The target was the GpW protein from Alphaproteobacteria, possibly a single domain of it. The site was a largely helical surface that mixed charged and nonpolar side chains, and the binder was a nanobody of 119 residues. No experimental measurements were used: the structures and the effects on binding were all computed predictions.

Target sequence: MSISSIIQIGGEDVDINAPCDVVTALKKRLIAVASGSSELIIRMGGEEVTFSKANVTQLKSLIADYEGQCARANGKGRQGRSRRLRFI

Starting nanobody sequence: EVQLVESGGGLVQPGGSLRLSCAASGFGLSLYDMSWVRQAPGKGLEWVSYISLTSSVINYADSVKGRFTISRDNSKNTLYLQMNSLRAEDTASYYCARHNPTTGLLDVWGQGTLVTVSS

Folding the sequences together gives this model.
Amino acid sequence: MSISSIIQIGGEDVDINAPCDVVTALKKRLIAVASGSSELIIRMGGEEVTFSKANVTQLKSLIADYEGQCARANGKGRQGRSRRLRFI
Amino acid sequence: EVQLVESGGGLVQPGGSLRLSCAASGFGLSLYDMSWVRQAPGKGLEWVSYISLTSSVINYADSVKGRFTISRDNSKNTLYLQMNSLRAEDTASYYCARHNPTTGLLDVWGQGTLVTVSS
Repeated sequence: MSISSIIQIGGEDVDINAPCDVVTALKKRLIAVASGSSELIIRMGGEEVTFSKANVTQLKSLIADYEGQCARANGKGRQGRSRRLRFI
Repeated sequence: EVQLVESGGGLVQPGGSLRLSCAASGFGLSLYDMSWVRQAPGKGLEWVSYISLTSSVINYADSVKGRFTISRDNSKNTLYLQMNSLRAEDTASYYCARHNPTTGLLDVWGQGTLVTVSS
């Protein structure tokens, strides 16, 4: 991974070019943000964005955007999205 | 207590329709990805349909695509599966299940509702 492509999501290093990993990192934090029990800080370079209960809708919009990117990446791998769901 | 309770199963003739409901309690349905999974008598589990927490991603197994529609009503904390053009091979117990946001694995299951399609 290039250091220039690494962002921090809640203190976790994530490659922005790996949209499925971005989705996973965001979904892990959504419940606590939506309940008001914590904030989510995303750092990219010198930029910082904070999500709290007050703007959780914006966090969900970000999740939907990266879900779309993840789906396109999986389509290029010639696997259906249903095949990547875990049932256990 | 976290719980999922399915309902709406029953006996139906081929070509008929049913709508299954899955009532969630103890958690907000709008915060979780959800799936329907079925198990035919004497067979293993078969994934049927998926809906993401934002409803921006929806998927179906090839065997049901075009006949089944997954949806959610977050105000009622309820997930639905509309099943049209039912076939004998759709006979199964149908389960709703919640995806764990960390692992992606199904971590909470309902008790299931039986759908029987026979003439």

Residues were numbered sequentially along each chain, without an antibody numbering scheme. In the starting model, the binder's CDR1 laid L31 against target L30 and A34, and Y32 against target I31, while D33 formed a salt bridge with target K27. CDR2 met the target around K27, L30, K60, A64 and E67. CDR3 touched target K27 and K28 and, along with framework residues, the C-terminal stretch. Each candidate was made from the running best and compared with it, beginning with this design.

The first candidate, P101T in CDR3, scored below the starting design. The proline had rested against target K27, and with threonine no reliable pose emerged. Proline offers a nonpolar ring and restrains the backbone, so the more polar, flexible replacement may have cost both packing and loop shape.

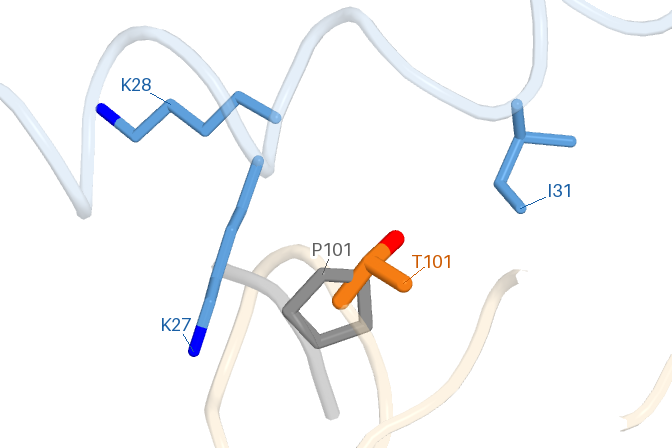
P101T is shown near target K27, K28 and I31, with the old side chain gray, the new one orange and target residues blue. In every panel, a dashed line is a polar contact in that particular model; the discussion ignores those that don't recur across predictions.

Combining S30R in CDR1 with L53K in CDR2 had a strongly negative predicted effect. The serine had only grazed target K60, whereas the leucine had lain against target K27 and L30. The candidate could not be placed with confidence. Both mutations brought positive charge toward target lysines, making repulsion a plausible cause, though their shares could not be separated.

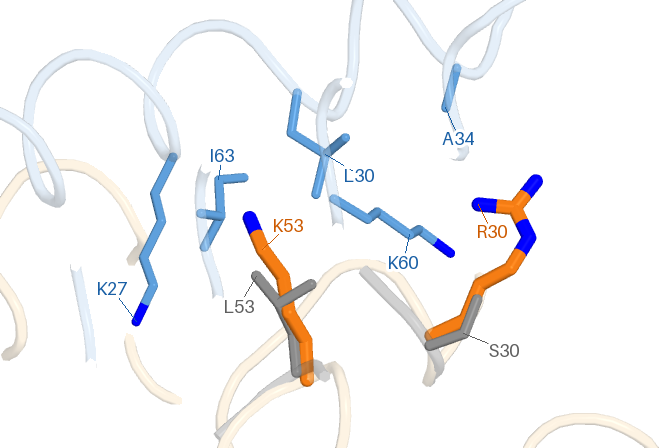
L53K and S30R are laid onto the earlier pose, near target K27, L30 and K60.

With S35N in CDR1 and L53W in CDR2, the next candidate scored far below the running best. Its pose was uncertain. Since the serine had made only a marginal contact with target L85, suspicion fell more naturally on the tryptophan, whose broad ring may not have fitted where leucine met target K27 and L30. The asparagine could also have disturbed the nanobody itself.

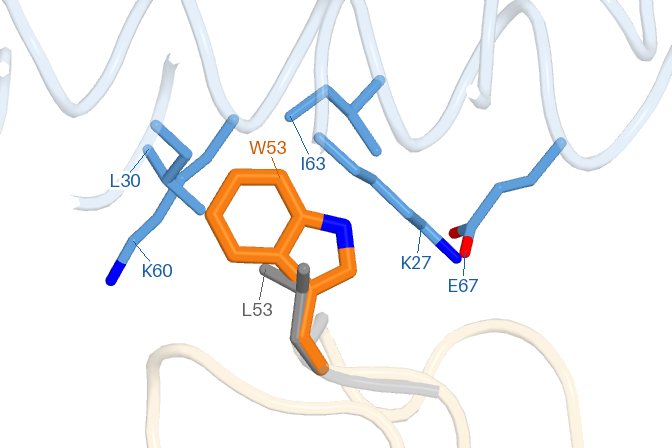
L53W is laid onto the earlier pose, among target K27, L30, K60 and I63.

For D33H in CDR1 together with G104W in CDR3, the predicted effect was strongly negative. The aspartate had packed against target K27 and paired with its charge, despite lying near the like charge of target E67. The glycine had no stable partner. No dependable pose remained, perhaps because a mostly neutral histidine could not replace the salt bridge, or because tryptophan crowded the loop.

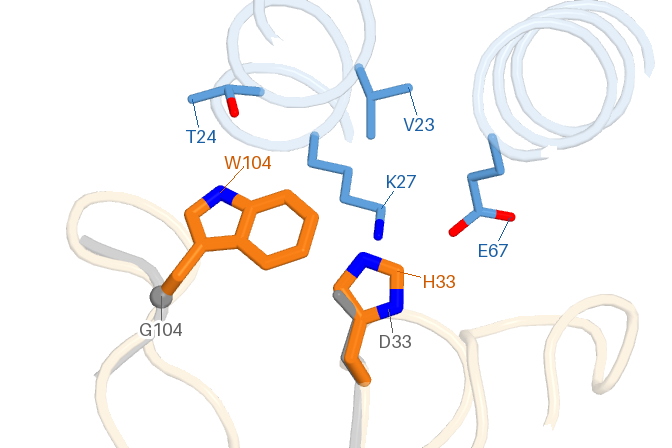
D33H and G104W are laid onto the earlier pose, near target V23, T24, K27 and E67.

The CDR3 mutations H99Y and T102E gave a candidate that scored above the running best. The histidine had packed against target L85, while the tyrosine merely brushed target R83. The glutamate kept the threonine's contact with target K28. An acid beside that lysine may have been favorable, but no salt bridge appeared, and the contacts did not clearly explain the gain. Both mutations were carried forward.

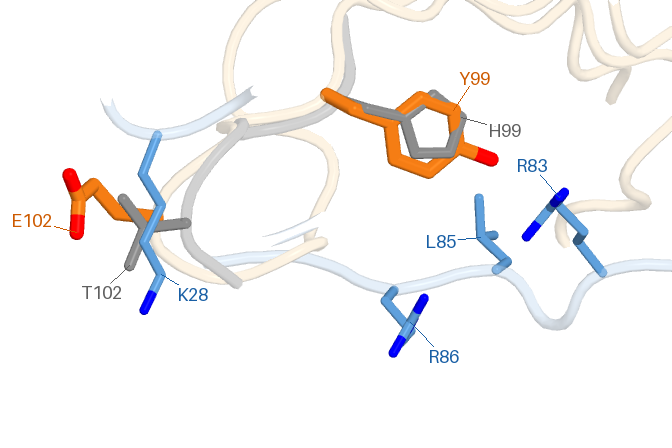
H99Y and T102E are shown with target K28, R83 and L85.

Pairing Y32G in CDR1 with E102D in CDR3 put the candidate far below the new running best. No convincing pose was found. Glycine removed the aromatic ring that had covered target I31 and probably loosened the loop, while aspartate shortened the side chain reaching target K28. The lost ring seemed the larger chemical change, but neither mutation was tested alone.

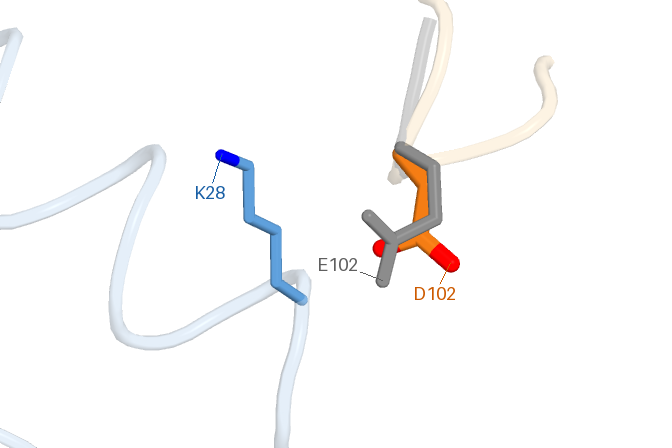
E102D is laid onto the earlier pose, beside target K28.

On its own, Y50I in CDR2 had a strongly negative predicted effect. In the running best, this tyrosine lay against target R83, and the isoleucine candidate had no reliable pose. A flat aromatic face suits an arginine side chain in a way that a short, branched hydrocarbon does not. The tyrosine may also have supported the neighboring binder loops.

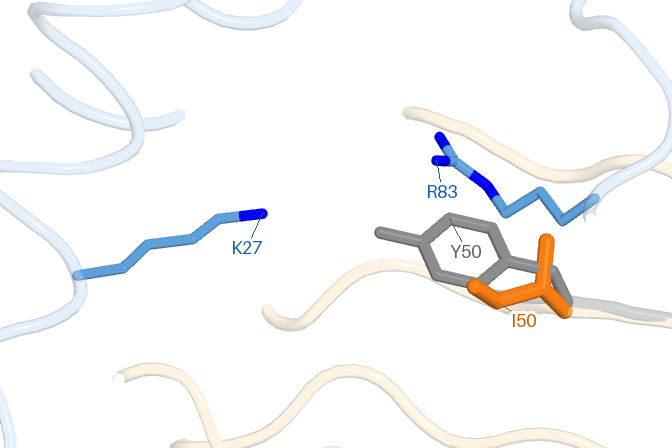
Y50I is laid onto the earlier pose, with target K27 and R83.

S30D, a single mutation in CDR1, scored above the running best. The serine had by then been modelled with a hydrogen bond to target K60, and the aspartate turned that contact into a salt bridge. Charge complementarity was the likely reason, consistent with the earlier decline when arginine occupied this position in a pair. D30 was carried forward.

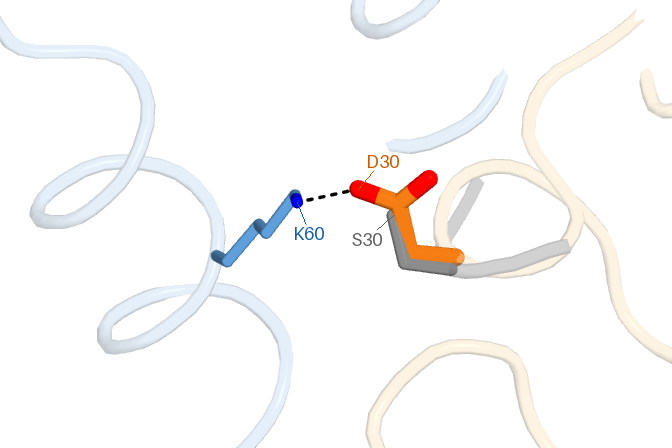
S30D is shown beside target K60.

A candidate bearing L53V in CDR2 and G104I in CDR3 scored far below the running best. The pose shifted, and the valine kept the contact with target L30 but lost the leucine's contact with target K27. The isoleucine only skimmed target T24. Leucine's length may have been needed to span both partners, although a branched residue in place of glycine could also have distorted CDR3.

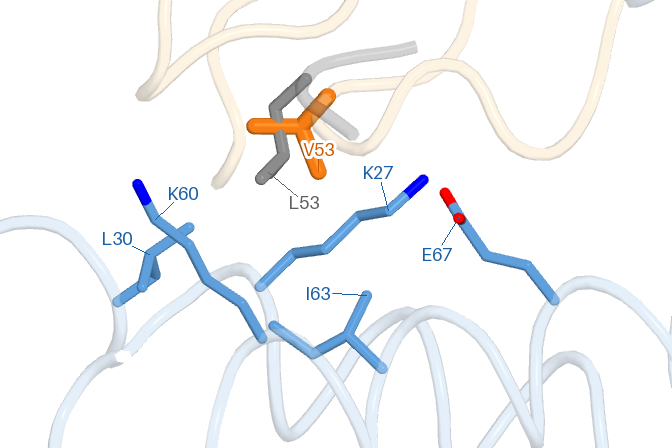
L53V is shown with target K27, L30, K60 and I63.

T54V in CDR2 with E102Q in CDR3 left the predicted effect essentially neutral. The threonine had touched target I63 and A64 and hydrogen-bonded to target E67. In a shifted pose, the valine lay against target K60 and A64 without that bond. The glutamine stayed on target K28 and added a hydrogen bond to its backbone. These similarly sized replacements may each have been tolerated, or a gain may have offset a loss. Neither was kept.

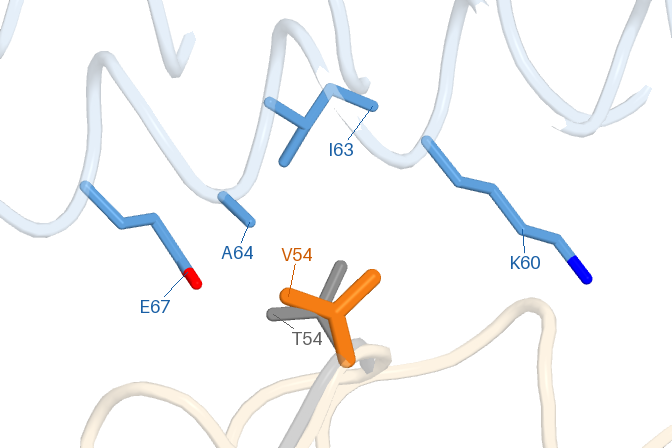
T54V is shown with target K60, I63, A64 and E67.

The predicted effect of S56A in CDR2 with L105E in CDR3 was positive. As the pose shifted, position 56 exchanged a hydrogen bond to target E67 for packing against target A64. The leucine had only grazed target F87, and the glutamate found no lasting partner. A snug meeting of two methyl groups may have helped, as may removing a poorly buried leucine, but the credit could not be divided. This candidate became the running best.

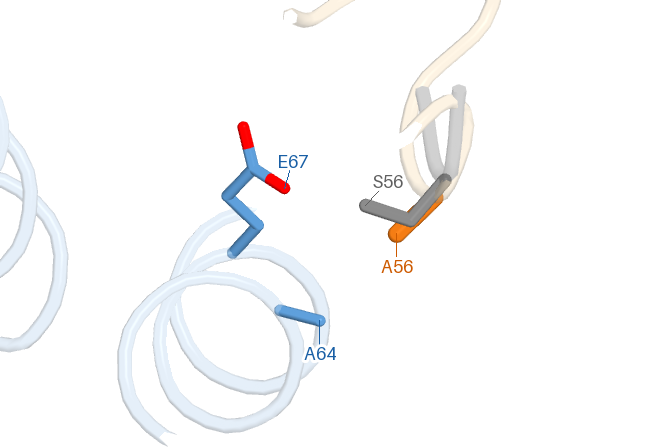
S56A is shown with target A64 and E67.

Two CDR2 mutations, S52R and T54F, together scored far below the running best. The serine and threonine had both hydrogen-bonded to target E67, and the threonine had also fitted against target I63 and A64. Their replacements yielded no trustworthy pose. Although arginine can pair with glutamate, both new side chains were probably too large for such a close approach to the helix.

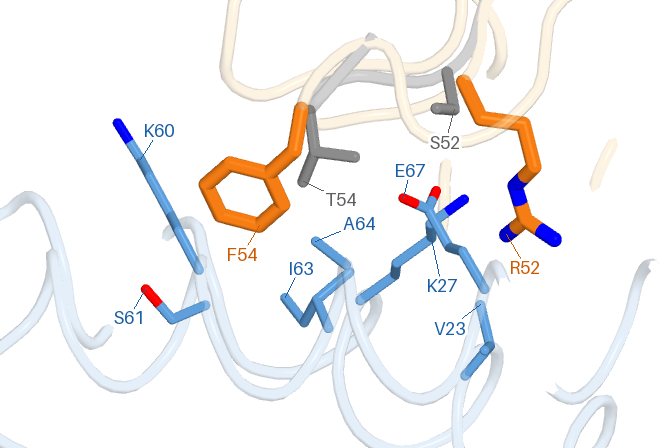
S52R and T54F are laid onto the earlier pose, near target K60, I63, A64 and E67.

Y99E and P101Y, both in CDR3, had a strongly negative predicted effect. Where Y99 had brushed target L85, the glutamate packed against target R84 and formed a salt bridge with it. Y101 retained the proline's contacts with target K27 and I31, and framework W47 gained one with target R81. However, the pose moved, and binder D33 and E102 lost their packing against target K27 and K28, respectively. The new contacts apparently did not make up for the disturbance at these lysines.

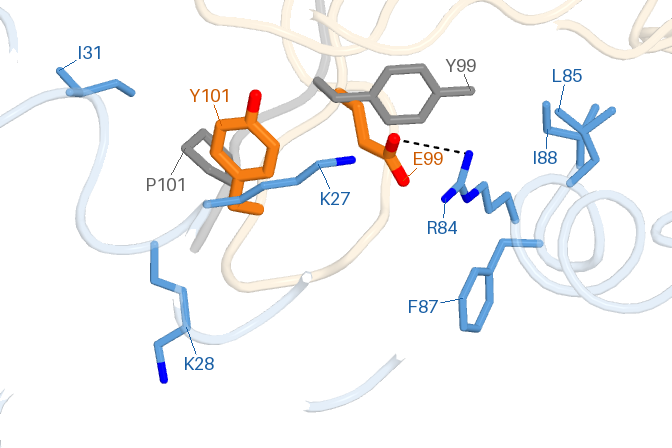
Y99E and P101Y are shown with target K27, K28, I31, R84 and L85.

The single CDR2 mutation T54R scored far below the running best. The threonine's fit against target I63 and A64 and its hydrogen bond to target E67 gave way to an uncertain pose. Because valine had been tolerated in one pair and phenylalanine had fared badly in another, excess size was a likelier explanation than the missing hydroxyl. Repulsion from nearby target K60 may have added to it.

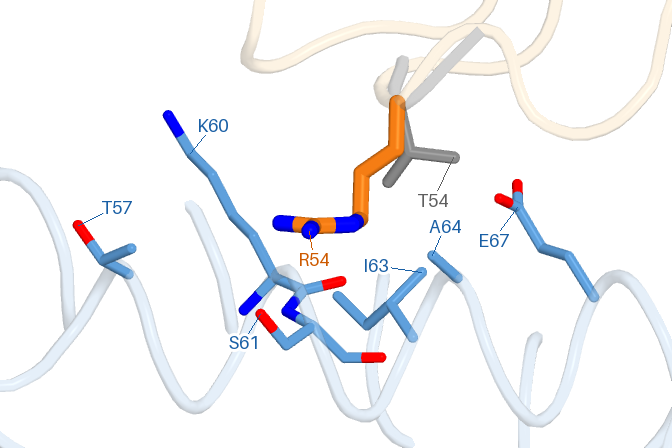
T54R is laid onto the earlier pose, among target K60, I63, A64 and E67.

When D33L in CDR1 was combined with G104N in CDR3, the predicted effect was strongly negative. The candidate could not be positioned reliably. Leucine removed the unfavorable charge near target E67, but also the salt bridge to target K27, while asparagine replaced a glycine with no regular contact. The result suggested that the salt bridge was worth its cost, with the caveat that both candidates altering position 33 also altered position 104.

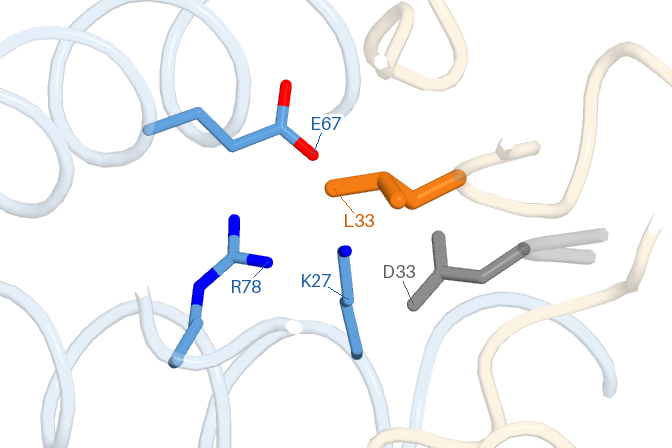
D33L is shown with target K27, E67 and R78.

G104A alone, in CDR3, scored about level with the running best. Neither glycine nor alanine held a persistent contact with the target. Glycine was therefore not indispensable here, although room for a methyl group did not establish room for the larger residues tried earlier. The mutation was not carried forward.

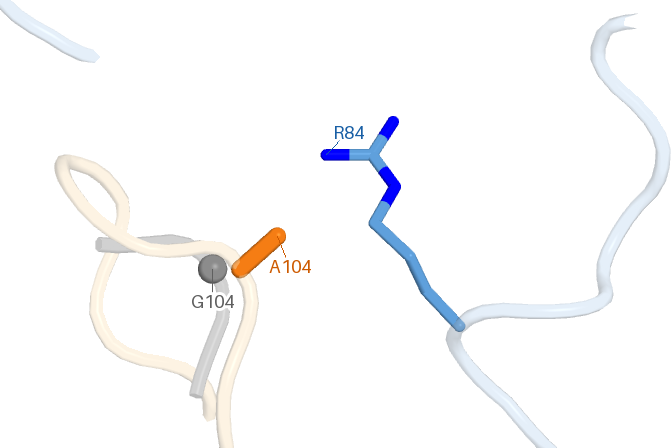
G104A is shown with target R84.

S52D in CDR2 with P101I in CDR3 scored far below the running best. The aspartate replaced a hydrogen bond to target E67 with a close meeting of two negative charges. The isoleucine still touched target K27 but no longer target I31. In the shifted pose, binder L31 reached target I31, but binder D33 lost its packing on target K27 and binder T54 its hydrogen bond to target E67. Repulsion and the loss of proline's restraint could both have contributed.

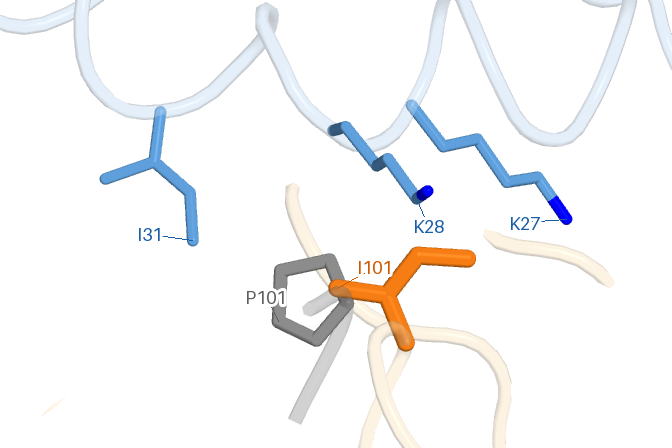
P101I is shown with target K27, K28 and I31.

The best design overall was the candidate that introduced S56A and L105E, and it also carried H99Y, T102E and S30D. It scored far above the starting design, with a confidently predicted interface.

Final nanobody sequence: EVQLVESGGGLVQPGGSLRLSCAASGFGLDLYDMSWVRQAPGKGLEWVSYISLTSAVINYADSVKGRFTISRDNSKNTLYLQMNSLRAEDTASYYCARYNPETGELDVWGQGTLVTVSS

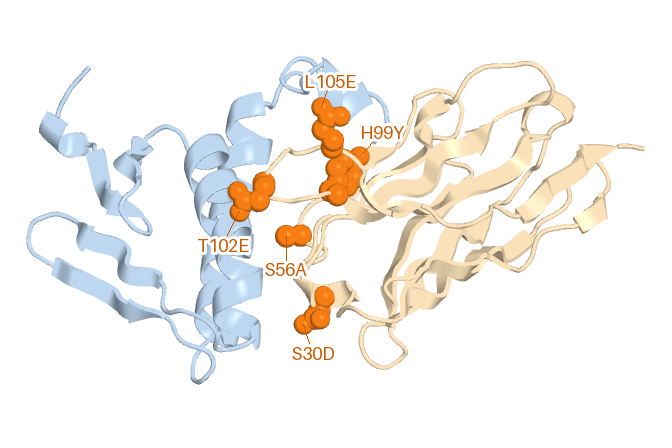
The final complex is shown with the target pale blue, the binder pale orange and the side chains that differ from the start as orange spheres.

The predictions favored a binder that met the target's lysines with acids and covered the nonpolar surface between them. Aspartate at binder position 30 paired with target K60, the only gain traced to a single mutation, and D33 paired with target K27. At position 102, beside target K28, glutamate was retained, though glutamine appeared acceptable in combination. Binder L31, Y32, L53 and P101 covered target L30, I31, A34 and the stem of K27, while L45 and L106 met target F87. Single mutations supported keeping proline at 101 and tyrosine at 50, even though Y50 was not among the final contacts.

Along the target helix bearing I63, A64 and E67, the predictions favored compact side chains: S52 and T54 to hydrogen-bond with E67, and A56 and V57 to pack closely. They disfavored bulk at 52 or 54 and, on the evidence of paired mutations, positive charge at 30 or 53, an acid at 52, a different size at 53, and loss of the ring at 32 or the acid at 33. New contacts elsewhere brought no predicted benefit when the packing against target K27 was disturbed.